Biochemist: Which surface does this nanobody cover on its target, an NADH-flavin reductase from Betaproteobacteria?

The target sequence: MVVGGAGSLEVAPGVQLVDTPEFPEQWKASALGAREALNLLRAETELNWTLLSPSAMLQPGQRTGQFRLGKDQLLVDAEGNSHISVEDYAVAMIDELEKGEHPRSRFTVGY

The starting nanobody: QVQLVESGGGLVQAGGSLRLSCAASGATDSIYLMTWFRQAPGKEREFVAAVYLSSGGTTYLPSVKGRFTISRDNAKNTVYLQMSSLKPEDTAVYYCGGGRNRYSLLDEAFDYWGQGTQVTVSS

Here is the predicted structure of the unmutated complex.
Amino acid sequence: MVVGGAGSLEVAPGVQLVDTPEFPEQWKASALGAREALNLLRAETELNWTLLSPSAMLQPGQRTGQFRLGKDQLLVDAEGNSHISVEDYAVAMIDELEKGEHPRSRFTVGY
Amino acid sequence: QVQLVESGGGLVQAGGSLRLSCAASGATDSIYLMTWFRQAPGKEREFVAAVYLSSGGTTYLPSVKGRFTISRDNAKNTVYLQMSSLKPEDTAVYYCGGGRNRYSLLDEAFDYWGQGTQVTVSS
């Protein structure tokens, strides 16, 4: 199980969040590194890897147990925000460790 | 309320150029970004280009990057799509969209749409 970044999530087919002009410059190097790590994992043929990308905003909040899962597209709520609490991100990670529903893939979590 | 009106579509030979215009009017202060989408017959509407109105930054569908340029005339509240090196697969109805949300370039994230303008690229 790998902690991923949000930068490689798509905001439209073929368009990644890190490649948009509004992506904060101070975070770009780490987001590009996380994208490269995912690219390397996708070439893996032996290990049963799973990577969990957060929403665009990952911040301390509350553990609600109420969230959505996605694949390669950035999750955005009805107000146009992309966010998940650190607590619920951890719940999603533990759920996957118990269930193994995303073998050899990246998934994402958001409200 | 916001009104978007596209113009500039037409028939053009492959390799040619065309410039689309989208004039915005009404309560446009709430629009965060302006976009072009396109829809070919029998296909879903697909993102083409966006300009973020606060920064002037742009993003493009990879298949049109380097051939299409989105730009904005601040004085006229107008967004343009300059298309060059046109190919038959660029044939579609082109729609101007206005979005209030910063994170999604999917068509369901947009509240305001124009009527569309037909672009036909002949071989």

Structural biologist: A patch made mostly of loops. All the structures and shifts in binding here come from computation, not measurement. Numbering runs sequentially along each chain, with no antibody scheme.

The binder's CDR1 and CDR2 gather around target E22, while its framework touches target A12, G14 and V15. In CDR3, Y103 lies against target A56, L74, N81 and S82, L105 pairs its backbone with that of target V11, and L106 rests against target Q73.

Biochemist: What happens with Y52F and S54F in CDR2?

Structural biologist: Predicted affinity falls sharply. Binder Y52 originally sits against target P21 and E22, with S54 just reaching E22. The variant has no reliable placement, so its contacts are unknown. Removing hydroxyls and adding bulk beside a carboxylate may be unfavorable.

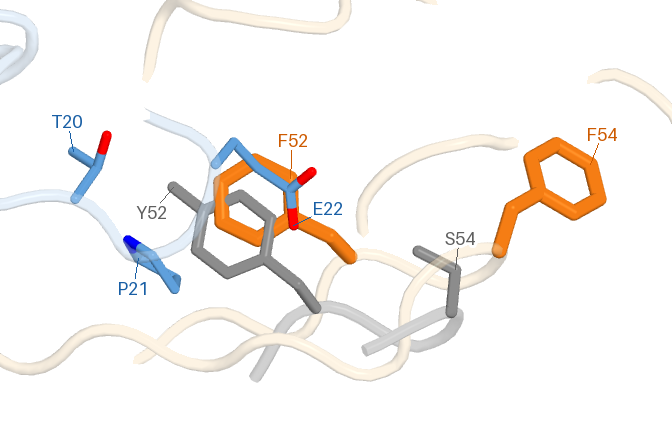
Y52F and S54F near target T20, P21 and E22, with old side chains gray, new ones orange and target residues blue. In every panel, a dashed line is a polar contact in that particular model; the discussion ignores those that don't recur across predictions.

Biochemist: And S55Q with T59L, in the same loop?

Structural biologist: That is expected to be a weaker binder than the start. Binder L59 gains contact with target V15 and T20, and binder R102 forms a salt bridge to target E22, but Q55 loses the serine's hydrogen bond to E22. Added contacts need not mean a net gain.

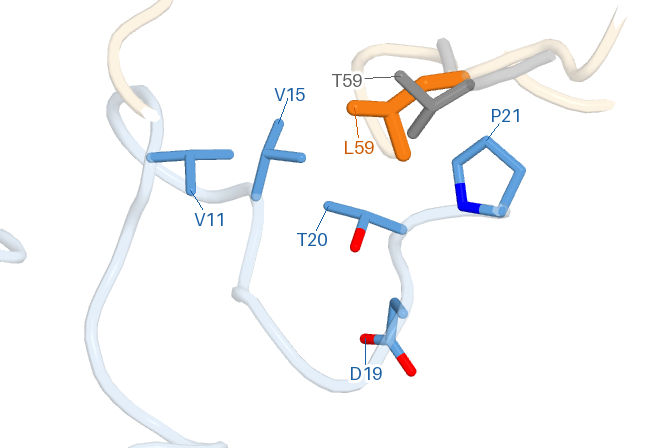
T59L beside target V15, D19, T20 and P21.

Biochemist: What about Y52H together with Y103F in CDR3?

Structural biologist: There is a large fall in predicted affinity. The tyrosines originally touch separate patches, around target P21 and L74. Both replacements keep a ring, but the complex is too uncertain to show which change matters.

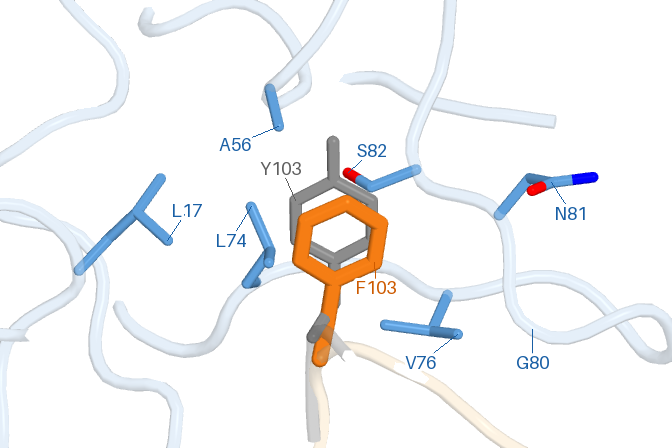
Y103F among target L17, A56, L74, N81 and S82.

Biochemist: Suppose the changes are Y103I and L105M.

Structural biologist: Predicted affinity drops steeply, and no dependable binding arrangement emerges. Branched isoleucine may cover target A56 and L74 less well than a flat ring, though methionine also replaces the leucine against target V11.

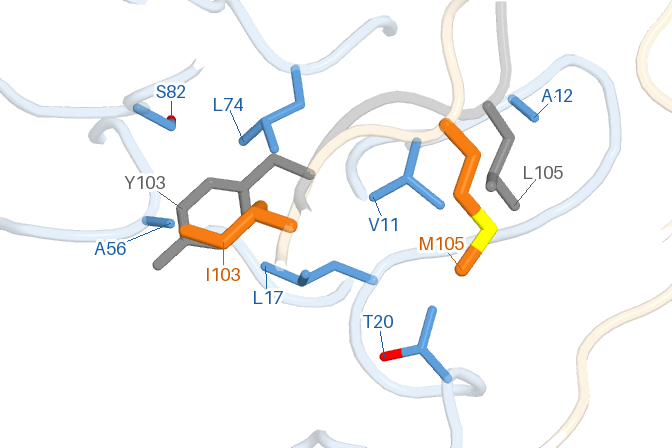
Y103I and L105M with target V11, A12, A56, L74 and S82.

Biochemist: And Y103D with L105P at those positions?

Structural biologist: A far weaker binder is expected, again without a trustworthy placement. Aspartate would bring charge to a largely nonpolar patch, and proline lacks an amide hydrogen, which could disturb the backbone pairing with target V11. The start remains the best design so far.

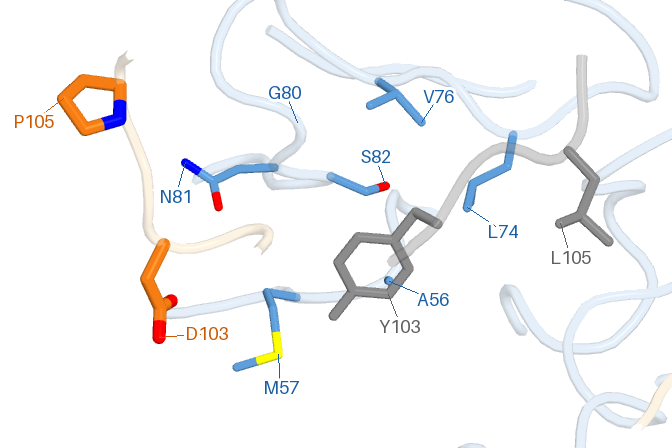
Y103D and L105P laid onto the earlier design's pose, near target A56, M57, L74 and S82.

Biochemist: Further along CDR3, what do L106Y and E108R do?

Structural biologist: Predicted affinity rises. Where leucine meets only target Q73, Y106 also spreads across target V11, A12 and P13. Binder R108 hydrogen-bonds to target Q73, whereas the glutamate has no lasting contact. Either gain could outweigh binder Y32 letting go of target E22. Both changes carry forward.

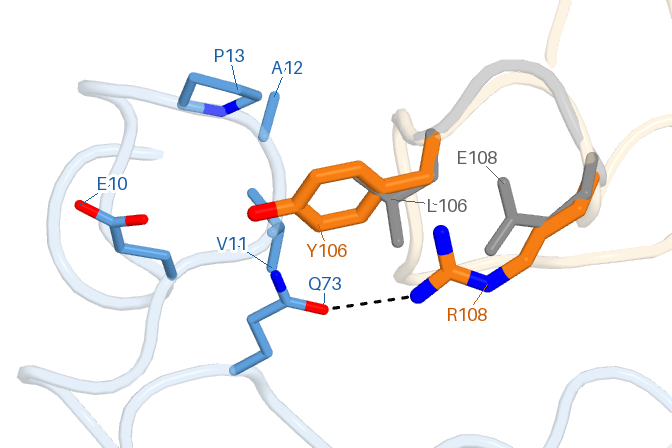
L106Y and E108R beside target E10, V11, A12, P13 and Q73.

Biochemist: On that background, how do L53P in CDR2 and A109D in CDR3 fare?

Structural biologist: This is expected to be a stronger binder, and it becomes the best design so far. Direct contacts hardly explain it: P53 only grazes target E22, and position 109 stays off the target. The effect may be indirect, since binder Y32 regains its hydrogen bond to target E22 and binder R102 pairs backbones with target G80, although binder Y103 loses touch with target L17.

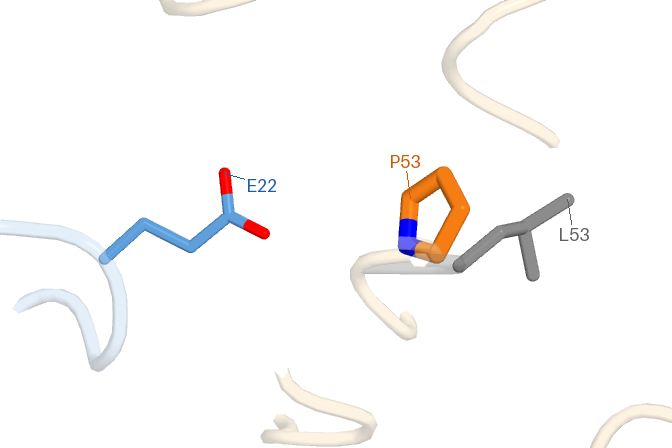
L53P near target E22.

Biochemist: What follows from S104R and Y106K?

Structural biologist: Predicted affinity falls a long way. Binder R104 gains a hydrogen bond to the backbone of target L74. However, K106 only hydrogen-bonds to target Q73, giving up the tyrosine's coverage of target V11 through P13 and the bond it now makes to target E10. Binder R102 and R108 lose hydrogen bonds too. The missing ring is a plausible cause.

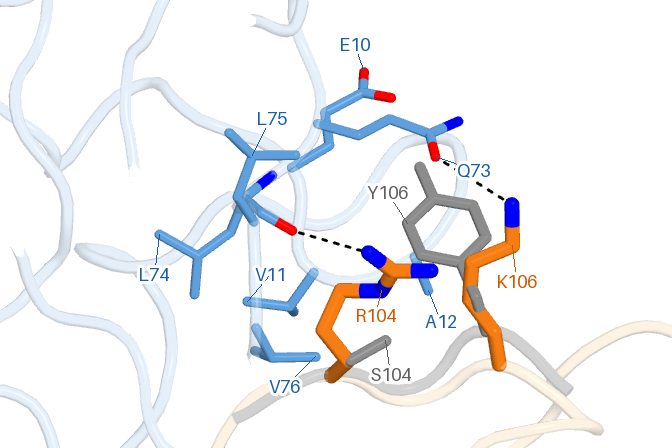
Y106K and S104R with target E10, V11, Q73, L74 and V76.

Biochemist: How about S54R with Y106L?

Structural biologist: The expected result is a weaker binder. Binder S54 hydrogen-bonds to target E22 in the best design so far, and arginine scarcely reaches that residue despite its complementary charge. Meanwhile, L106 retains only target Q73. Either loss could contribute.

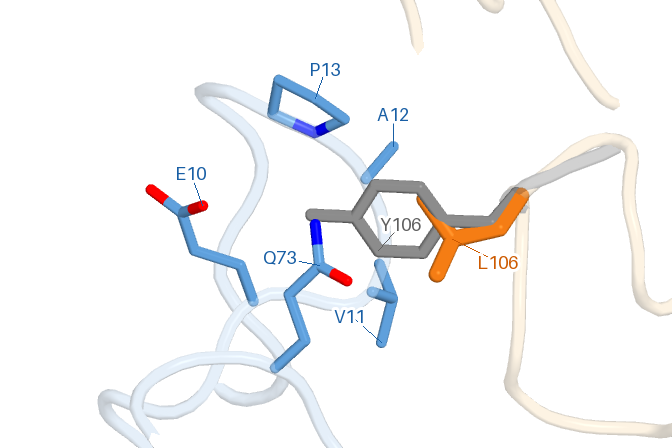
Y106L beside target E10, V11, A12, P13 and Q73.

Biochemist: What does R100N do alone?

Structural biologist: Predicted affinity is essentially unchanged, so arginine stays. This CDR3 residue only brushes target E79 and G80, and asparagine makes no persistent contact. Elsewhere, binder Y103 gains target L17 while binder R102 loses its backbone bond to target G80.

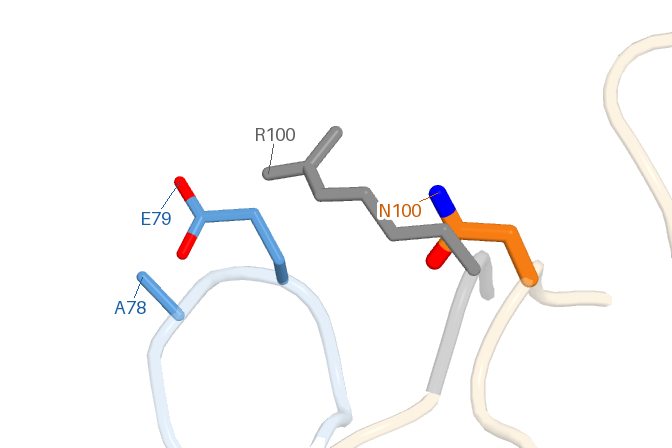
R100N near target A78 and E79.

Biochemist: Back in CDR2, what about S54K and G57L?

Structural biologist: Predicted affinity falls. Binder L57 settles against target P21, which glycine hardly reaches, but K54 loses the hydrogen bond to target E22. As with arginine, this suggests that a short hydroxyl fits there better than a long cation, though replacing the flexible glycine may also cost something.

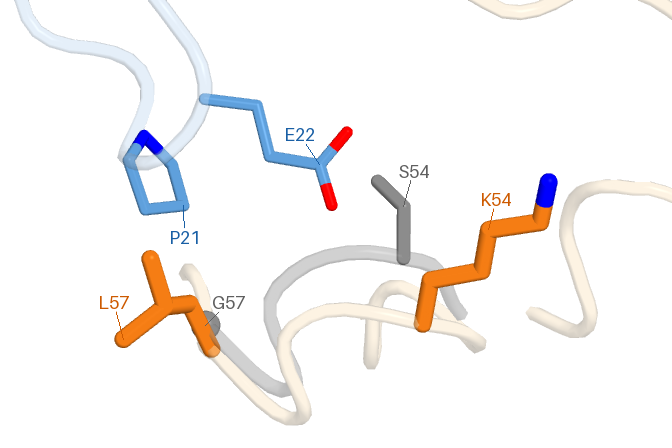
G57L and S54K beside target P21 and E22.

Biochemist: And Y52H paired with R100P?

Structural biologist: It is expected to be a weaker binder, for reasons the contacts leave unclear. Binder H52 still lies against target P21 and E22, and P100 remains at the fringe of the interface.

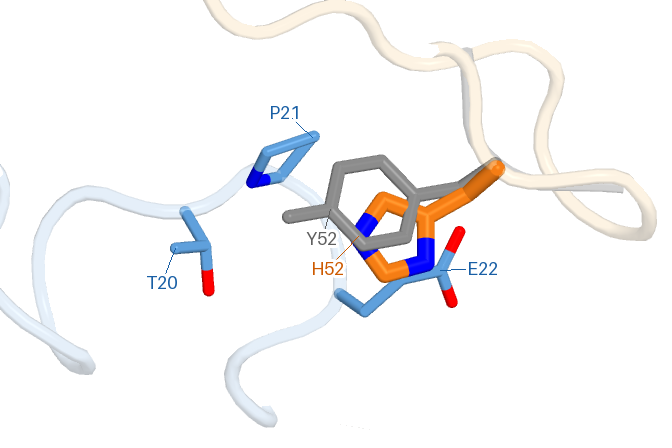
Y52H with target T20, P21 and E22.

Biochemist: What happens when Y32G in CDR1 accompanies Y106I?

Structural biologist: Predicted affinity goes down. Glycine cannot supply the tyrosine's hydrogen bond to target E22. Binder I106 keeps target A12 and Q73 but loses E10, V11 and P13, and binder R108 no longer bonds to target Q73. Both smaller residues give up contacts, so they may share the cost.

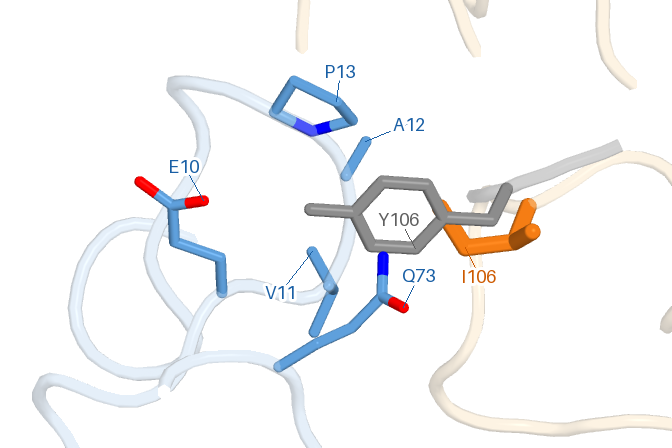
Y106I beside target E10, V11, A12, P13 and Q73.

Biochemist: How do Y103K and L105F compare with the best design so far?

Structural biologist: They lower predicted affinity. Binder F105 preserves the leucine's contacts, including the backbone bond to target V11. Binder K103 still reaches target A56 and L74, presumably through its hydrocarbon stem, but loses N81 and S82. Hydrogen bonds from binder S54 and R102 also disappear. That points tentatively toward the lysine.

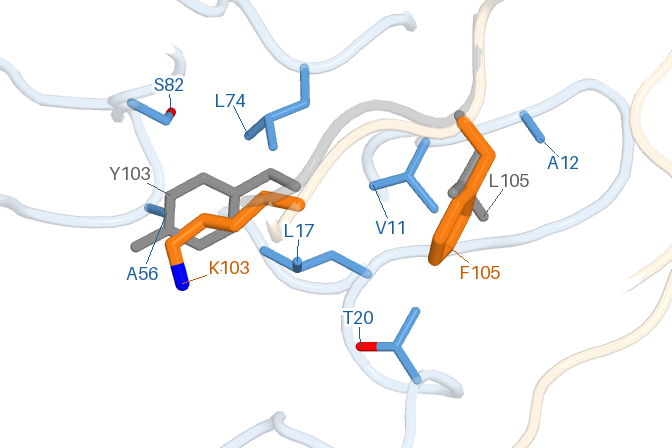
Y103K and L105F with target V11, A12, A56, L74 and S82.

Biochemist: And Y103W by itself?

Structural biologist: Predicted affinity rises, and W103 is carried forward. Tryptophan keeps target A56, L74 and S82, gives up N81, and adds L17 and M57. Its larger ring system probably fills this mostly hydrophobic patch better. Nearby, binder R102 exchanges its backbone bond to target G80 for a salt bridge with target E22, and binder N101 gains contact with G80.

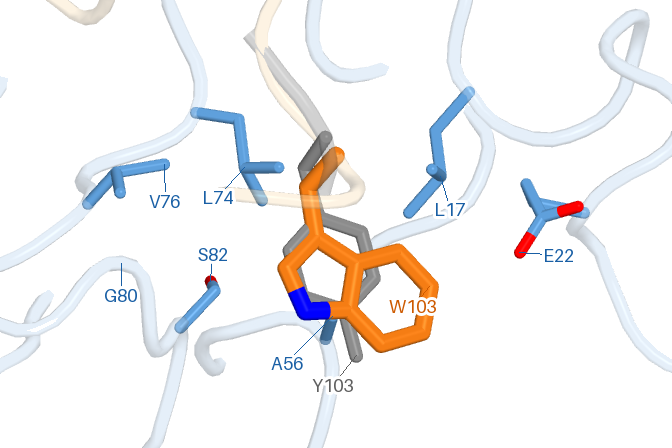
Y103W among target L17, A56, L74, V76 and S82.

Biochemist: With tryptophan in place, what does Y106L do alone?

Structural biologist: A much weaker binder is expected. Leucine keeps the backbone bond this position now makes with target V11 and still touches target Q73. It loses the hydrogen bond to target E10 and the ring's contact with V11, A12 and P13. This isolates the tyrosine's value, without separating its ring from its hydroxyl.

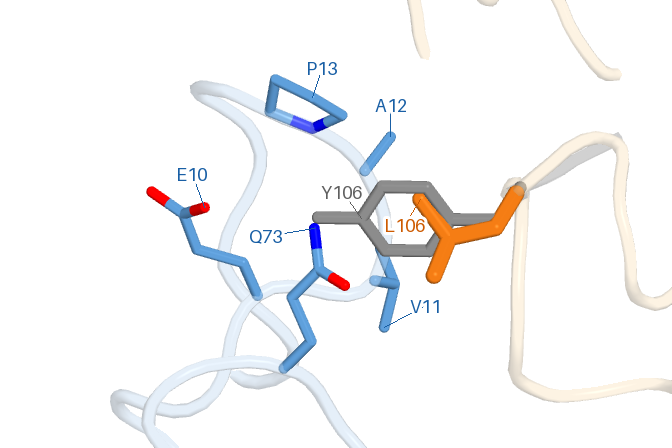
Y106L near target E10, V11, A12, P13 and Q73.

Biochemist: What about N101L and S104N, on either side of the tryptophan?

Structural biologist: Predicted affinity falls heavily. Binder N101 fits against target V76 and G80, which leucine only skims. Binder N104 keeps target V76 and adds a hydrogen bond to the L74 backbone, but binder R100 loses its bond to target A78 and W103 loses target S82. The pair may shift how CDR3 sits.

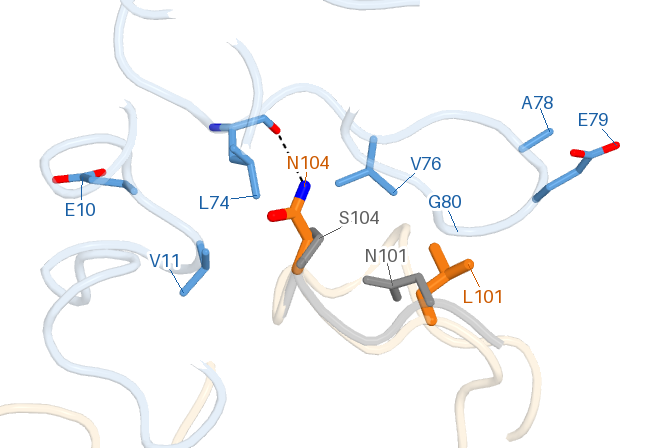
S104N and N101L with target L74, V76, A78, E79 and G80.

Biochemist: And T58Y in CDR2 combined with Y106L?

Structural biologist: This is expected to be a far weaker binder. Binder position 58 makes only glancing contact with target P21 as either residue, while L106 again sheds the tyrosine's contacts along target E10 to P13. A new hydrogen bond from binder S55 to target E22 apparently cannot compensate.

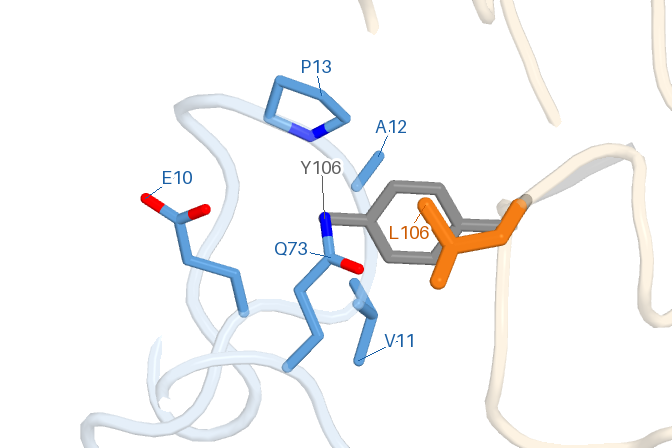
Y106L with target E10, V11, A12, P13 and Q73.

Biochemist: What if R100K accompanies Y106L instead?

Structural biologist: Predicted affinity falls, so neither change is kept. Binder K100 rests against target E79 in place of the arginine's hydrogen bond to the A78 backbone, and L106 touches only target Q73. The fall is smaller than with Y106L alone, and the contacts do not clearly say why.

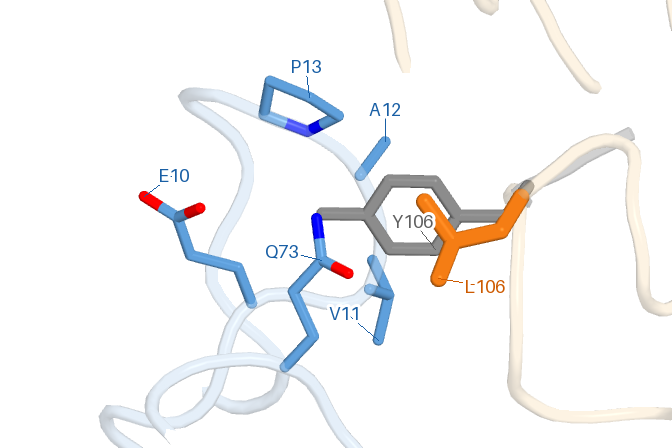
Y106L alongside target E10, V11, A12, P13 and Q73.

Biochemist: Which design comes out best overall?

Structural biologist: The one carrying L53P, Y103W, L106Y, E108R and A109D. It is expected to be a much stronger binder than the start, with moderate confidence in its modelled interface.

Its sequence: QVQLVESGGGLVQAGGSLRLSCAASGATDSIYLMTWFRQAPGKEREFVAAVYPSSGGTTYLPSVKGRFTISRDNAKNTVYLQMSSLKPEDTAVYYCGGGRNRWSLYDRDFDYWGQGTQVTVSS

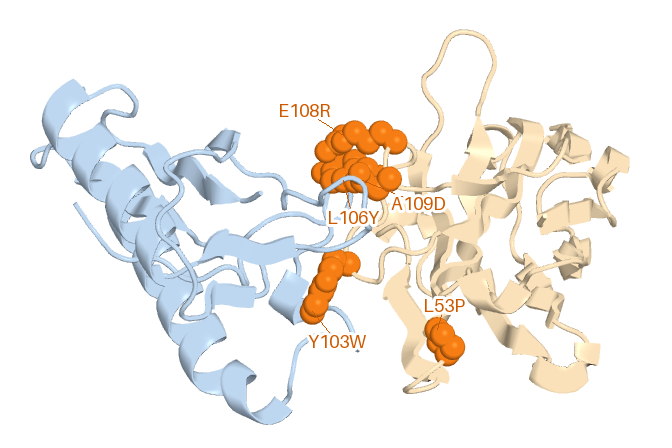
The whole final complex, with the target pale blue, the binder pale orange and side chains that differ from the start as orange spheres.

Biochemist: So what does this target want from a binder?

Structural biologist: The predictions favor large aromatics in CDR3: tryptophan at 103 for the patch around target L17, A56, M57 and L74, and tyrosine at 106 to cover target V11 through P13 and hydrogen-bond to E10. Single changes support both. Around them, binder L105 and Y106 pair backbones with target V11, and binder N101 and S104 fit against target V76.

Target E22 draws polar partners, namely binder Y32, S54 and R102, with Y52 alongside. Binder R108 offers a hydrogen bond to target Q73, although it, P53 and D109 are supported only as members of pairs.

The predictions disfavor aliphatic or charged replacements at binder 103 and 106, bulky residues at 54, and enlarging 104, with the caution that most of those changes come with a partner. A new contact seldom seems to pay when the aromatic coverage or the existing hydrogen bonds are lost with it.